The starting design is a nanobody that sits against a bacterial HicA family toxin from a type II toxin-antitoxin system.

Target sequence: MSKREKLLSRLQNSLNDVRFEEACKIAEWIDFKRKGGKGSHCTDAHEGENLLLNFQNRNSFIKPYQARQLLEMVEKYGRDQDLPD

Starting nanobody: QVQLQESGGGLVQAGGSLRLSCAVSGSGLIILNVDWYRQAPGKQRELVASLFEDGSTYYADSVKGRFTITRDNAKNTVYLQMNSLKPEDTAVYYCHALISDRYDELYATDYWGQGTQVTVSS

In silico complex, binder last:
Amino acid sequence: MSKREKLLSRLQNSLNDVRFEEACKIAEWIDFKRKGGKGSHCTDAHEGENLLLNFQNRNSFIKPYQARQLLEMVEKYGRDQDLPD
Amino acid sequence: QVQLQESGGGLVQAGGSLRLSCAVSGSGLIILNVDWYRQAPGKQRELVASLFEDGSTYYADSVKGRFTITRDNAKNTVYLQMNSLKPEDTAVYYCHALISDRYDELYATDYWGQGTQVTVSS
Repeated sequence: MSKREKLLSRLQNSLNDVRFEEACKIAEWIDFKRKGGKGSHCTDAHEGENLLLNFQNRNSFIKPYQARQLLEMVEKYGRDQDLPD
Repeated sequence: QVQLQESGGGLVQAGGSLRLSCAVSGSGLIILNVDWYRQAPGKQRELVASLFEDGSTYYADSVKGRFTITRDNAKNTVYLQMNSLKPEDTAVYYCHALISDRYDELYATDYWGQGTQVTVSS
């Protein structure tokens, strides 16, 4: 499987199990830029995209709807060349 | 059905104030976050302010210290208080909300208002 396919599978199968730091890194990998956030928040935006990714650290995890938003952005903007091995 | 209705726009002199309102209608709704965007003629739509589920906020640098976003949960209404307005704040302002109809918050849908015009004259 490609790196993109592995990431999509990871997210689709584990929406309740996405860690805060993981989510913030994935957003950066798919070219979302940090626009704000303190401590327990990451707020990221992508040029030309109206959706703002906001991740709230809840006992090391993000909420499932935040993980689903991230999944949708990986589907839309994720490229193998931008993702880690 | 979920509807977002903006109000409070209009014409104001530079240095003045306006308060925009975004009323969210519908039953059984969980409002996860609410945002204000604006779009001036010939420019891309830009994020102005956000109010997140936990009460934390985000403001674009161009509006920090002048704009304040707040929520009245009893009325399902979000406000954007805009002070010290400048001509460069002239735009159509859009309310955007992320809303779930499920308590598990696995699914959420984006809703947009139709916009309200703010014009700041010198």

Numbering runs sequentially along each chain, without an antibody scheme. The nanobody's CDR2 lies across the target's strands at His41, Asn54 and Gln56, while CDR1 and CDR3 meet the helix bearing Tyr65 and Arg68. All structures and outcomes here are computed predictions, and real binding may differ.

Each candidate is built on and compared with the template, the best design so far. Changed residues always belong to the nanobody, and the partners they touch belong to the target.

Thr57 in CDR2 has no lasting contact with the target. With T57P, is predicted binding tightened or loosened? Seemingly neither. Proline makes no contact either, and the backbone apparently tolerates its rigid ring. The template stays.

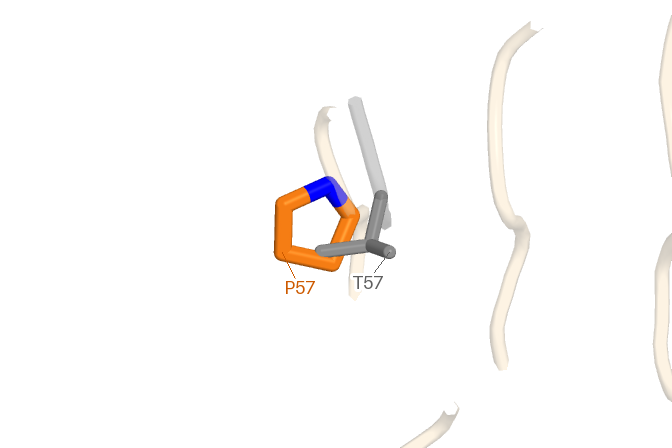
T57P, with no target residue close enough to draw; close-ups show old side chains in gray, new ones in orange and target residues in blue. Each close-up shows one of several predicted models, with close polar atoms joined by dashes; the text goes by what most predictions agree on, which may be fewer bonds.

Glu53 forms a salt bridge with the target's Lys63, Tyr58 rests on Lys35 and Gly36, and Tyr107 leans on Arg68. Do E53L, Y58H and Y107R together weaken the predicted interaction? Yes, they weaken it, and the nanobody cannot be placed reliably. Losing an acid and adding a base may both suit this positively charged surface poorly.

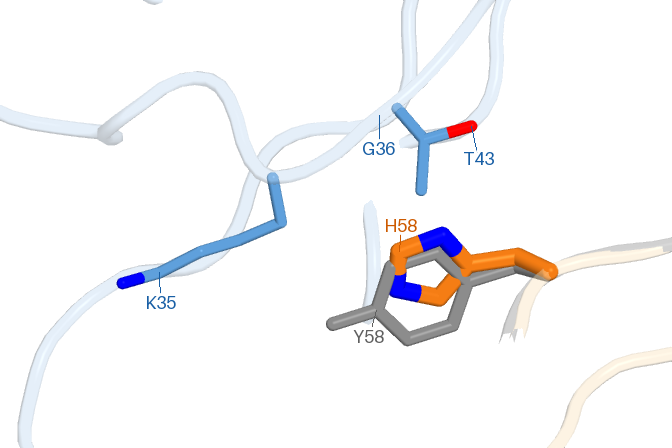
Y58H overlaid on the template's pose, near target Lys35, Gly36 and Thr43.

Ser56 touches and hydrogen-bonds to the target's His41, Leu98 lies against Tyr65, and Thr109 has no regular partner. Is S56Y with L98I and T109S an upgrade? Yes, a predicted upgrade, and it becomes the template. Tyr56 lies against His41 and reaches the backbone of Lys38 with a hydrogen bond, Ile98 stays on Tyr65, and Ser109 remains free. The nanobody's Glu105 also gains a salt bridge to Arg58. Tyrosine's reach may help, but the three changes share the credit.

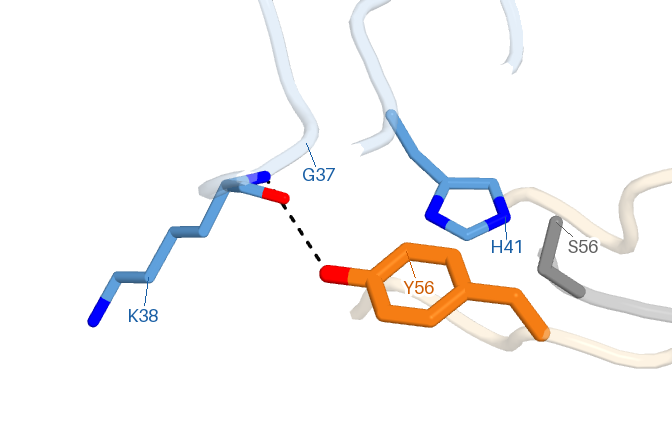
S56Y beside target Gly37, Lys38 and His41.

Now take that Tyr56, with its hold on His41 and Lys38. Should we expect Y56G to boost binding? No, expect a decline. Glycine loses both partners, and the nanobody's Tyr58 and Leu106 lose hydrogen bonds too. The ring probably helps seat the loop, so it stays.

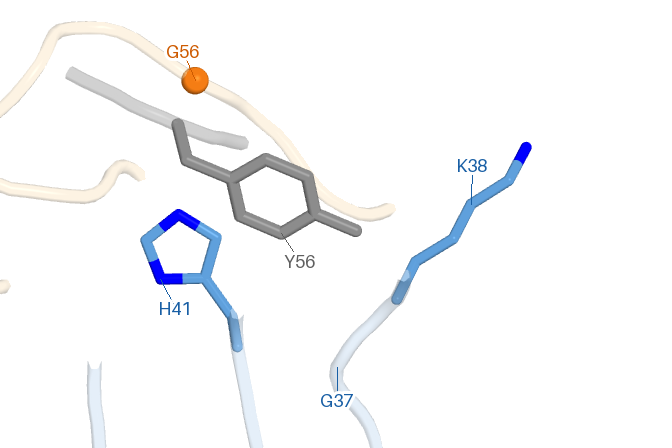
Y56G beside target Gly37, Lys38 and His41.

Phe52 nestles against the target's His41, Cys42 and Asn54. Is F52M a gain, a loss or neutral for predicted binding? A loss. Methionine touches Asn54 and Gln56, while the nanobody's Asp35 and Tyr37 leave the target's Leu52. New hydrogen bonds form to Asn54 elsewhere, but a flexible chain may hold this spot less firmly.

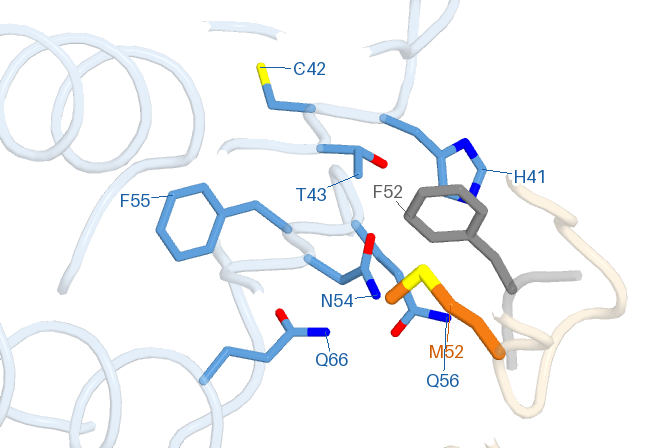
F52M among target His41, Cys42, Asn54 and Gln56.

Glu53 pairs with Lys63 and hydrogen-bonds to Tyr65, Asp54 hydrogen-bonds to His41 and touches Gln56, and Asp110 meets Leu51. Do E53Y, D54H and D110G make a stronger predicted binder or a weaker one? A far weaker one, with no trustworthy placement. Removing three acids at once plausibly costs much of the attraction to a basic target.

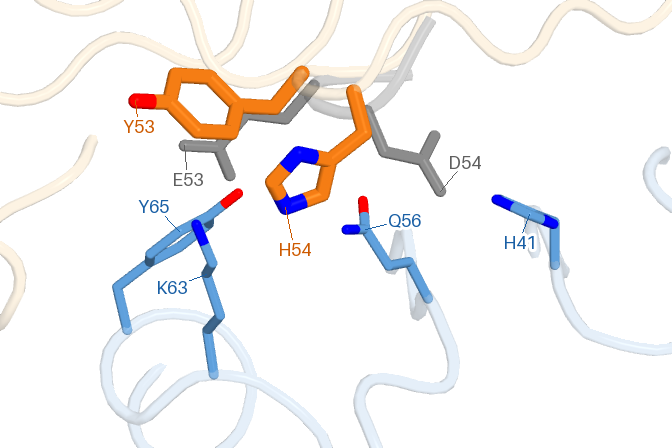
D54H and E53Y overlaid on the template's pose, near target His41, Gln56, Lys63 and Tyr65.

Asp35 touches the target's Leu52, and Asp110 its Leu51. Leu106 rests on Pro64, with a backbone hydrogen bond to Arg68. With D35L, L106I and D110E, is modelled binding tightened or loosened? Loosened, by the look of it. Leu35 and Glu110 find no partner, and Ile106 keeps Pro64 but loses the hydrogen bond. Even conservative substitutions may disturb a loop's fit, though the blame cannot be divided.

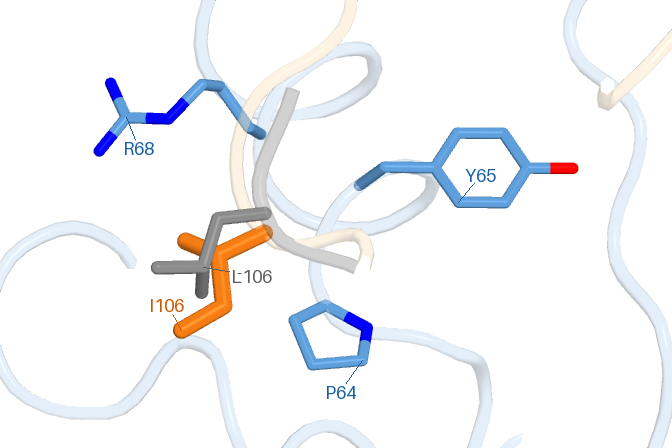
L106I near target Pro64, Tyr65 and Arg68.

Tyr107 lies against the target's Arg68. Does Y107W weaken the predicted interaction? No, it is essentially unaffected. Tryptophan meets the same arginine, suggesting that either aromatic face will serve. The template keeps tyrosine.

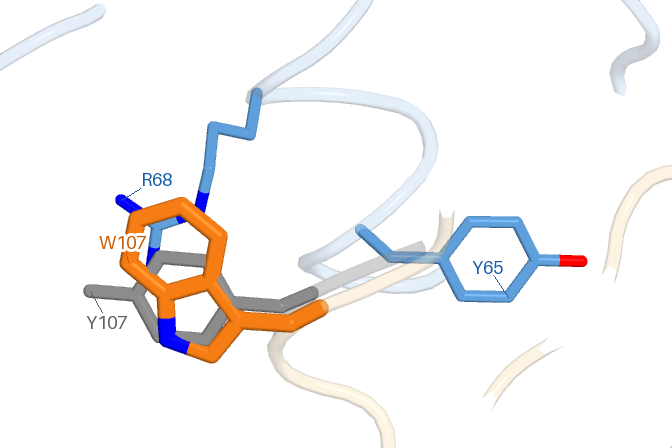
Y107W beside target Tyr65 and Arg68.

Return to Phe52 against His41, Cys42 and Asn54, Glu53 on Lys63 and Tyr65, and the unengaged Thr57. Is F52Y with E53D and T57P an upgrade? No, a predicted downgrade. Tyr52 adds hydrogen bonds to Cys42 and Thr43, Asp53 keeps Lys63 and bonds to Gln56, and Pro57 stays free. However, the nanobody's Asp54 loses its snug fit against His41 and Gln56. Extra hydrogen bonds may not repay a disturbed neighbor.

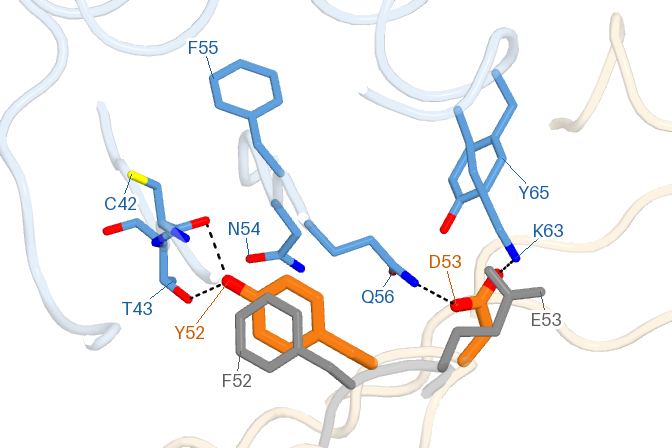
F52Y and E53D near target Cys42, Thr43, Asn54, Gln56 and Lys63.

Alongside those same Phe52 and Glu53 contacts, Tyr58 covers the target's Gly36 and Gly37 and bonds to the backbone of Lys35. Should we expect F52H, E53H and Y58N to boost binding? No, expect a steep decline. No dependable arrangement emerges, perhaps because CDR2 gives up hydrophobic surface and a negative charge together.

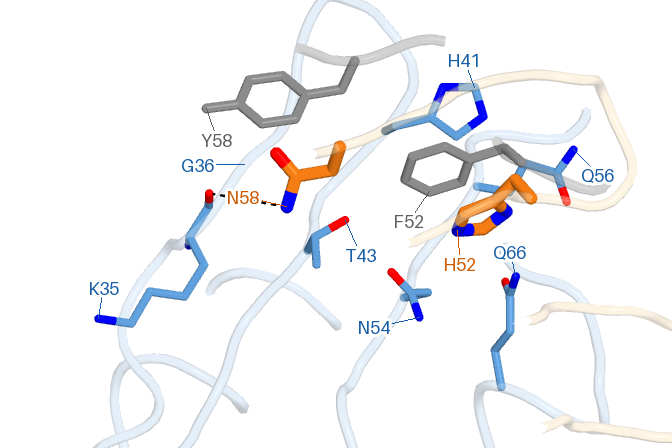
F52H and Y58N near target Lys35, Gly36, His41 and Asn54.

Phe52 still sits against His41, Cys42 and Asn54. Is F52L alone a gain, a loss or neutral? A predicted gain, and our new template. The nanobody shifts, with its Leu52 against Asn54 and Gln56. Its Asn33 now meets Tyr65, Ser50 bonds to Asn54, and Glu53 bonds to Gln56. Methionine had the same partners, so contacts alone do not explain the difference; leucine's compact, branched shape may fit better.

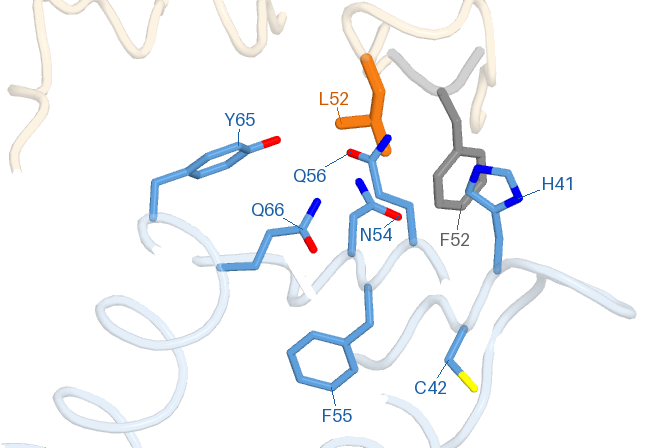
F52L among target His41, Asn54, Gln56 and Tyr65.

Leu32 in CDR1 rests on the target's Tyr65. Does L32I give a stronger predicted binder or a weaker one? A much weaker one. Isoleucine still touches Tyr65, but the nanobody's Asn33 loses that ring and Glu53 loses its bond to Gln56. Branching nearer the backbone may upset the neighboring residues.

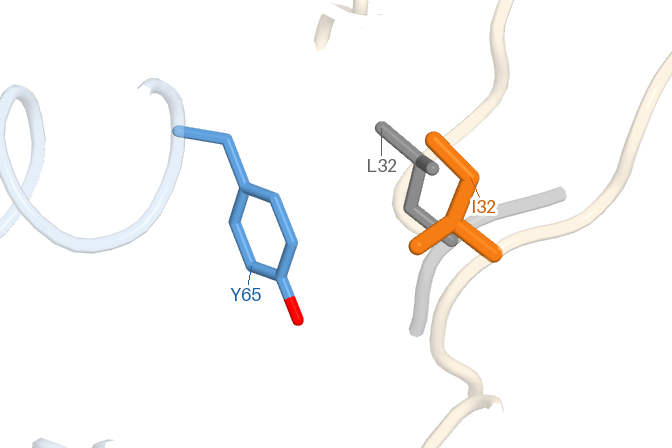
L32I beside target Tyr65.

Glu53 hydrogen-bonds to Gln56 and lies along Lys63 in a salt bridge. With E53M, is predicted binding tightened or loosened? Greatly loosened, by the look of it. Methionine holds neither partner. It is similar in length but uncharged, which points to the carboxylate as the essential feature.

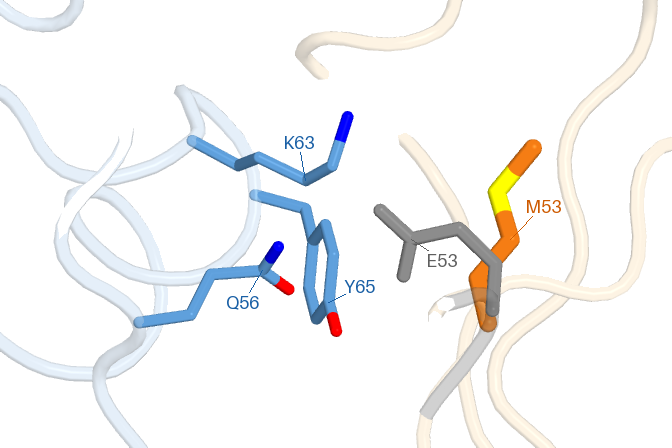
E53M near target Gln56, Lys63 and Tyr65.

Leu32 touches Tyr65, and the nanobody's Leu52 touches Asn54 and Gln56. Tyr56 now lies against Gly37 and His41, bonding to Thr43 and the Gly37 backbone. Do L32G, L52F and Y56R weaken the predicted interaction? Yes, severely, and the placement becomes uncertain. Likely contributors are the lost cover for Tyr65, the reversal at position 52 and a positive charge near a lysine-rich target loop.

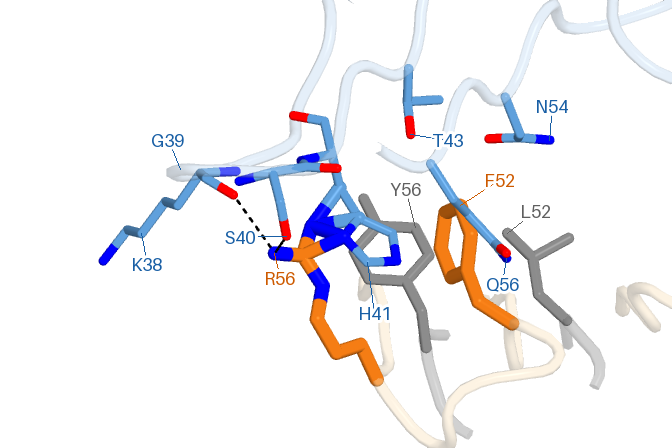
Y56R and L52F near target Lys38, His41, Thr43, Asn54 and Gln56.

Leu29 has no settled partner, Ser50 bonds to Asn54, and Glu53 holds Gln56 and Lys63. Is L29I with S50R and E53D an upgrade? Yes, a predicted upgrade, and all three are carried forward. Ile29 stays free, Asp53 keeps both partners, and Arg50 bonds to Asn54 and to the backbone of the target's Leu52. Arginine's reach may help, though its effect is not isolated. Since E53D also appeared in a losing candidate, its surroundings seem to matter.

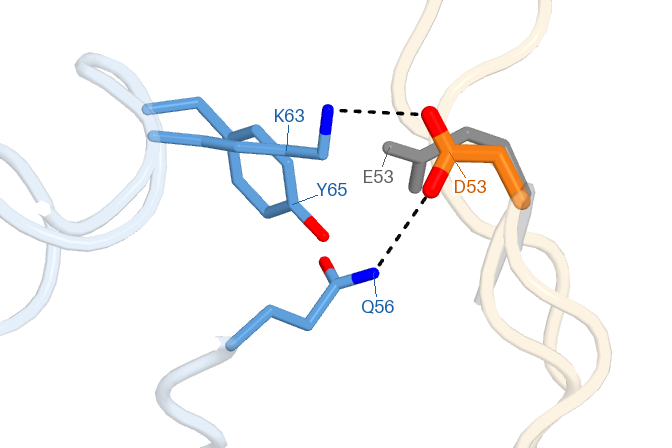
E53D near target Gln56, Lys63 and Tyr65.

Ile98 in CDR3 presses against the target's Tyr65. Should we expect I98A to boost binding? No, expect a large decline. Alanine no longer reaches the ring, probably leaving a gap where there was hydrophobic contact.

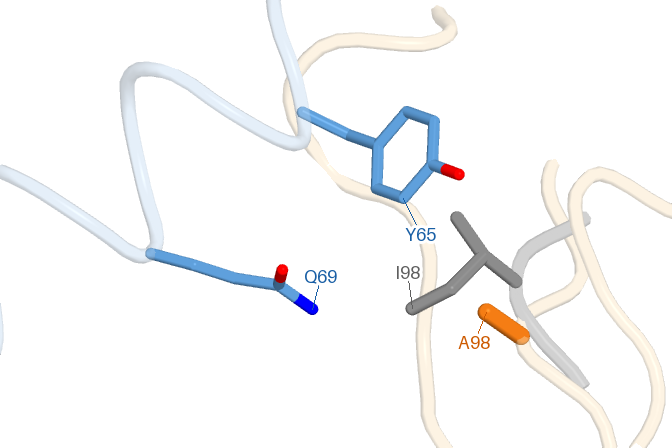
I98A near target Tyr65 and Gln69.

Asp54 hydrogen-bonds to the target's His41 and Gln56. Is D54E a gain, a loss or neutral for predicted binding? A large loss, leaving no credible placement. The charge is unchanged, so the extra methylene probably carries the carboxylate beyond the position those bonds require.

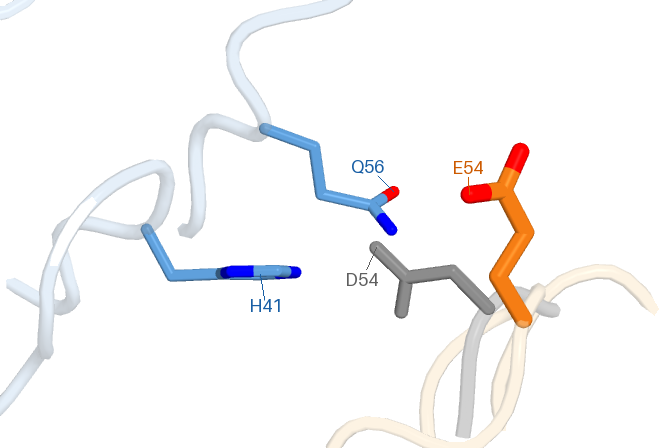
D54E beside target His41 and Gln56.

Asn33 touches Tyr65, Arg50 bonds to the target's Leu52 and Asn54, and Tyr56 engages Gly37, His41 and Thr43. Do N33L, R50S and Y56T make a stronger predicted binder or a weaker one? A weaker one. Leu33 keeps Tyr65, but Ser50 only grazes the target's Leu52, Thr56 retains just His41, and Asp54 loses its bond to that histidine. The shorter side chains seem unable to span the same gaps.

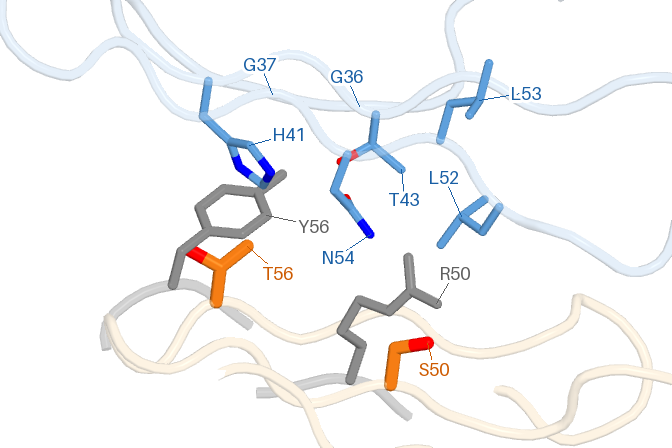
Y56T and R50S near target Gly37, His41, Thr43, Leu52 and Asn54.

Arg50 and Tyr56 hold those same partners, while Asp110 forms a salt bridge with the target's Arg68. With R50S, Y56G and D110Y, is predicted binding tightened or loosened? Much loosened, by the look of it. Ser50 keeps Asn54, but Gly56 scarcely reaches His41, and Tyr110 merely brushes Gln69 and Glu72. New backbone hydrogen bonds elsewhere apparently cannot replace the ring and the charge pair.

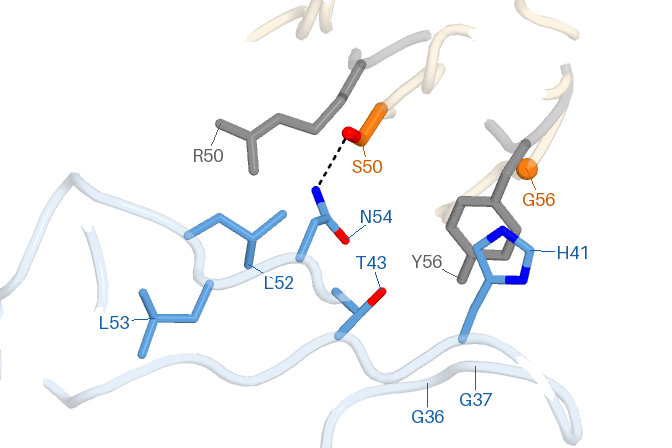
Y56G and R50S near target Gly37, His41, Thr43, Leu52 and Asn54.

The best design overall therefore carries L29I, S50R, F52L, E53D, S56Y, L98I and T109S. Its predicted binding is far better than the starting design's, with moderate confidence in the modelled interface.

Final nanobody: QVQLQESGGGLVQAGGSLRLSCAVSGSGIIILNVDWYRQAPGKQRELVARLLDDGYTYYADSVKGRFTITRDNAKNTVYLQMNSLKPEDTAVYYCHAIISDRYDELYASDYWGQGTQVTVSS

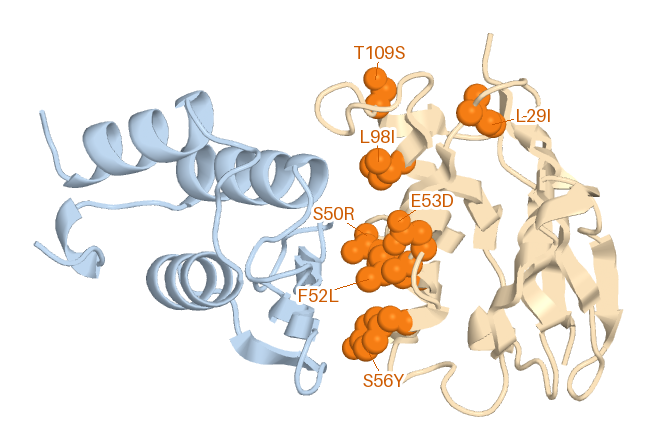
The final complex, with the target in pale blue, the nanobody in pale orange and side chains that differ from the start as orange spheres.

So what does this target want? The predictions favor hydrophobic cover for its Tyr65, from leucine at nanobody position 32 and a substantial side chain such as isoleucine at 98. Across the target's strands they favor leucine at 52, an acid at 53 for Lys63, aspartate specifically at 54 for His41 and Gln56, and tyrosine at 56 reaching Gly37 and Thr43. Arg50 adds hydrogen bonds, though it is tested only alongside other changes. The nanobody's Glu105 and Asp110 complete the charge pairing with the target's Arg58, Lys63 and Arg68.

Positions 57 and 107 tolerate the single substitutions tried. Elsewhere, the predictions argue against removing interface acids, shrinking side chains at 56 or 98, and assuming that near relatives are interchangeable: isoleucine at 32 and glutamate at 54 both carry a large predicted cost.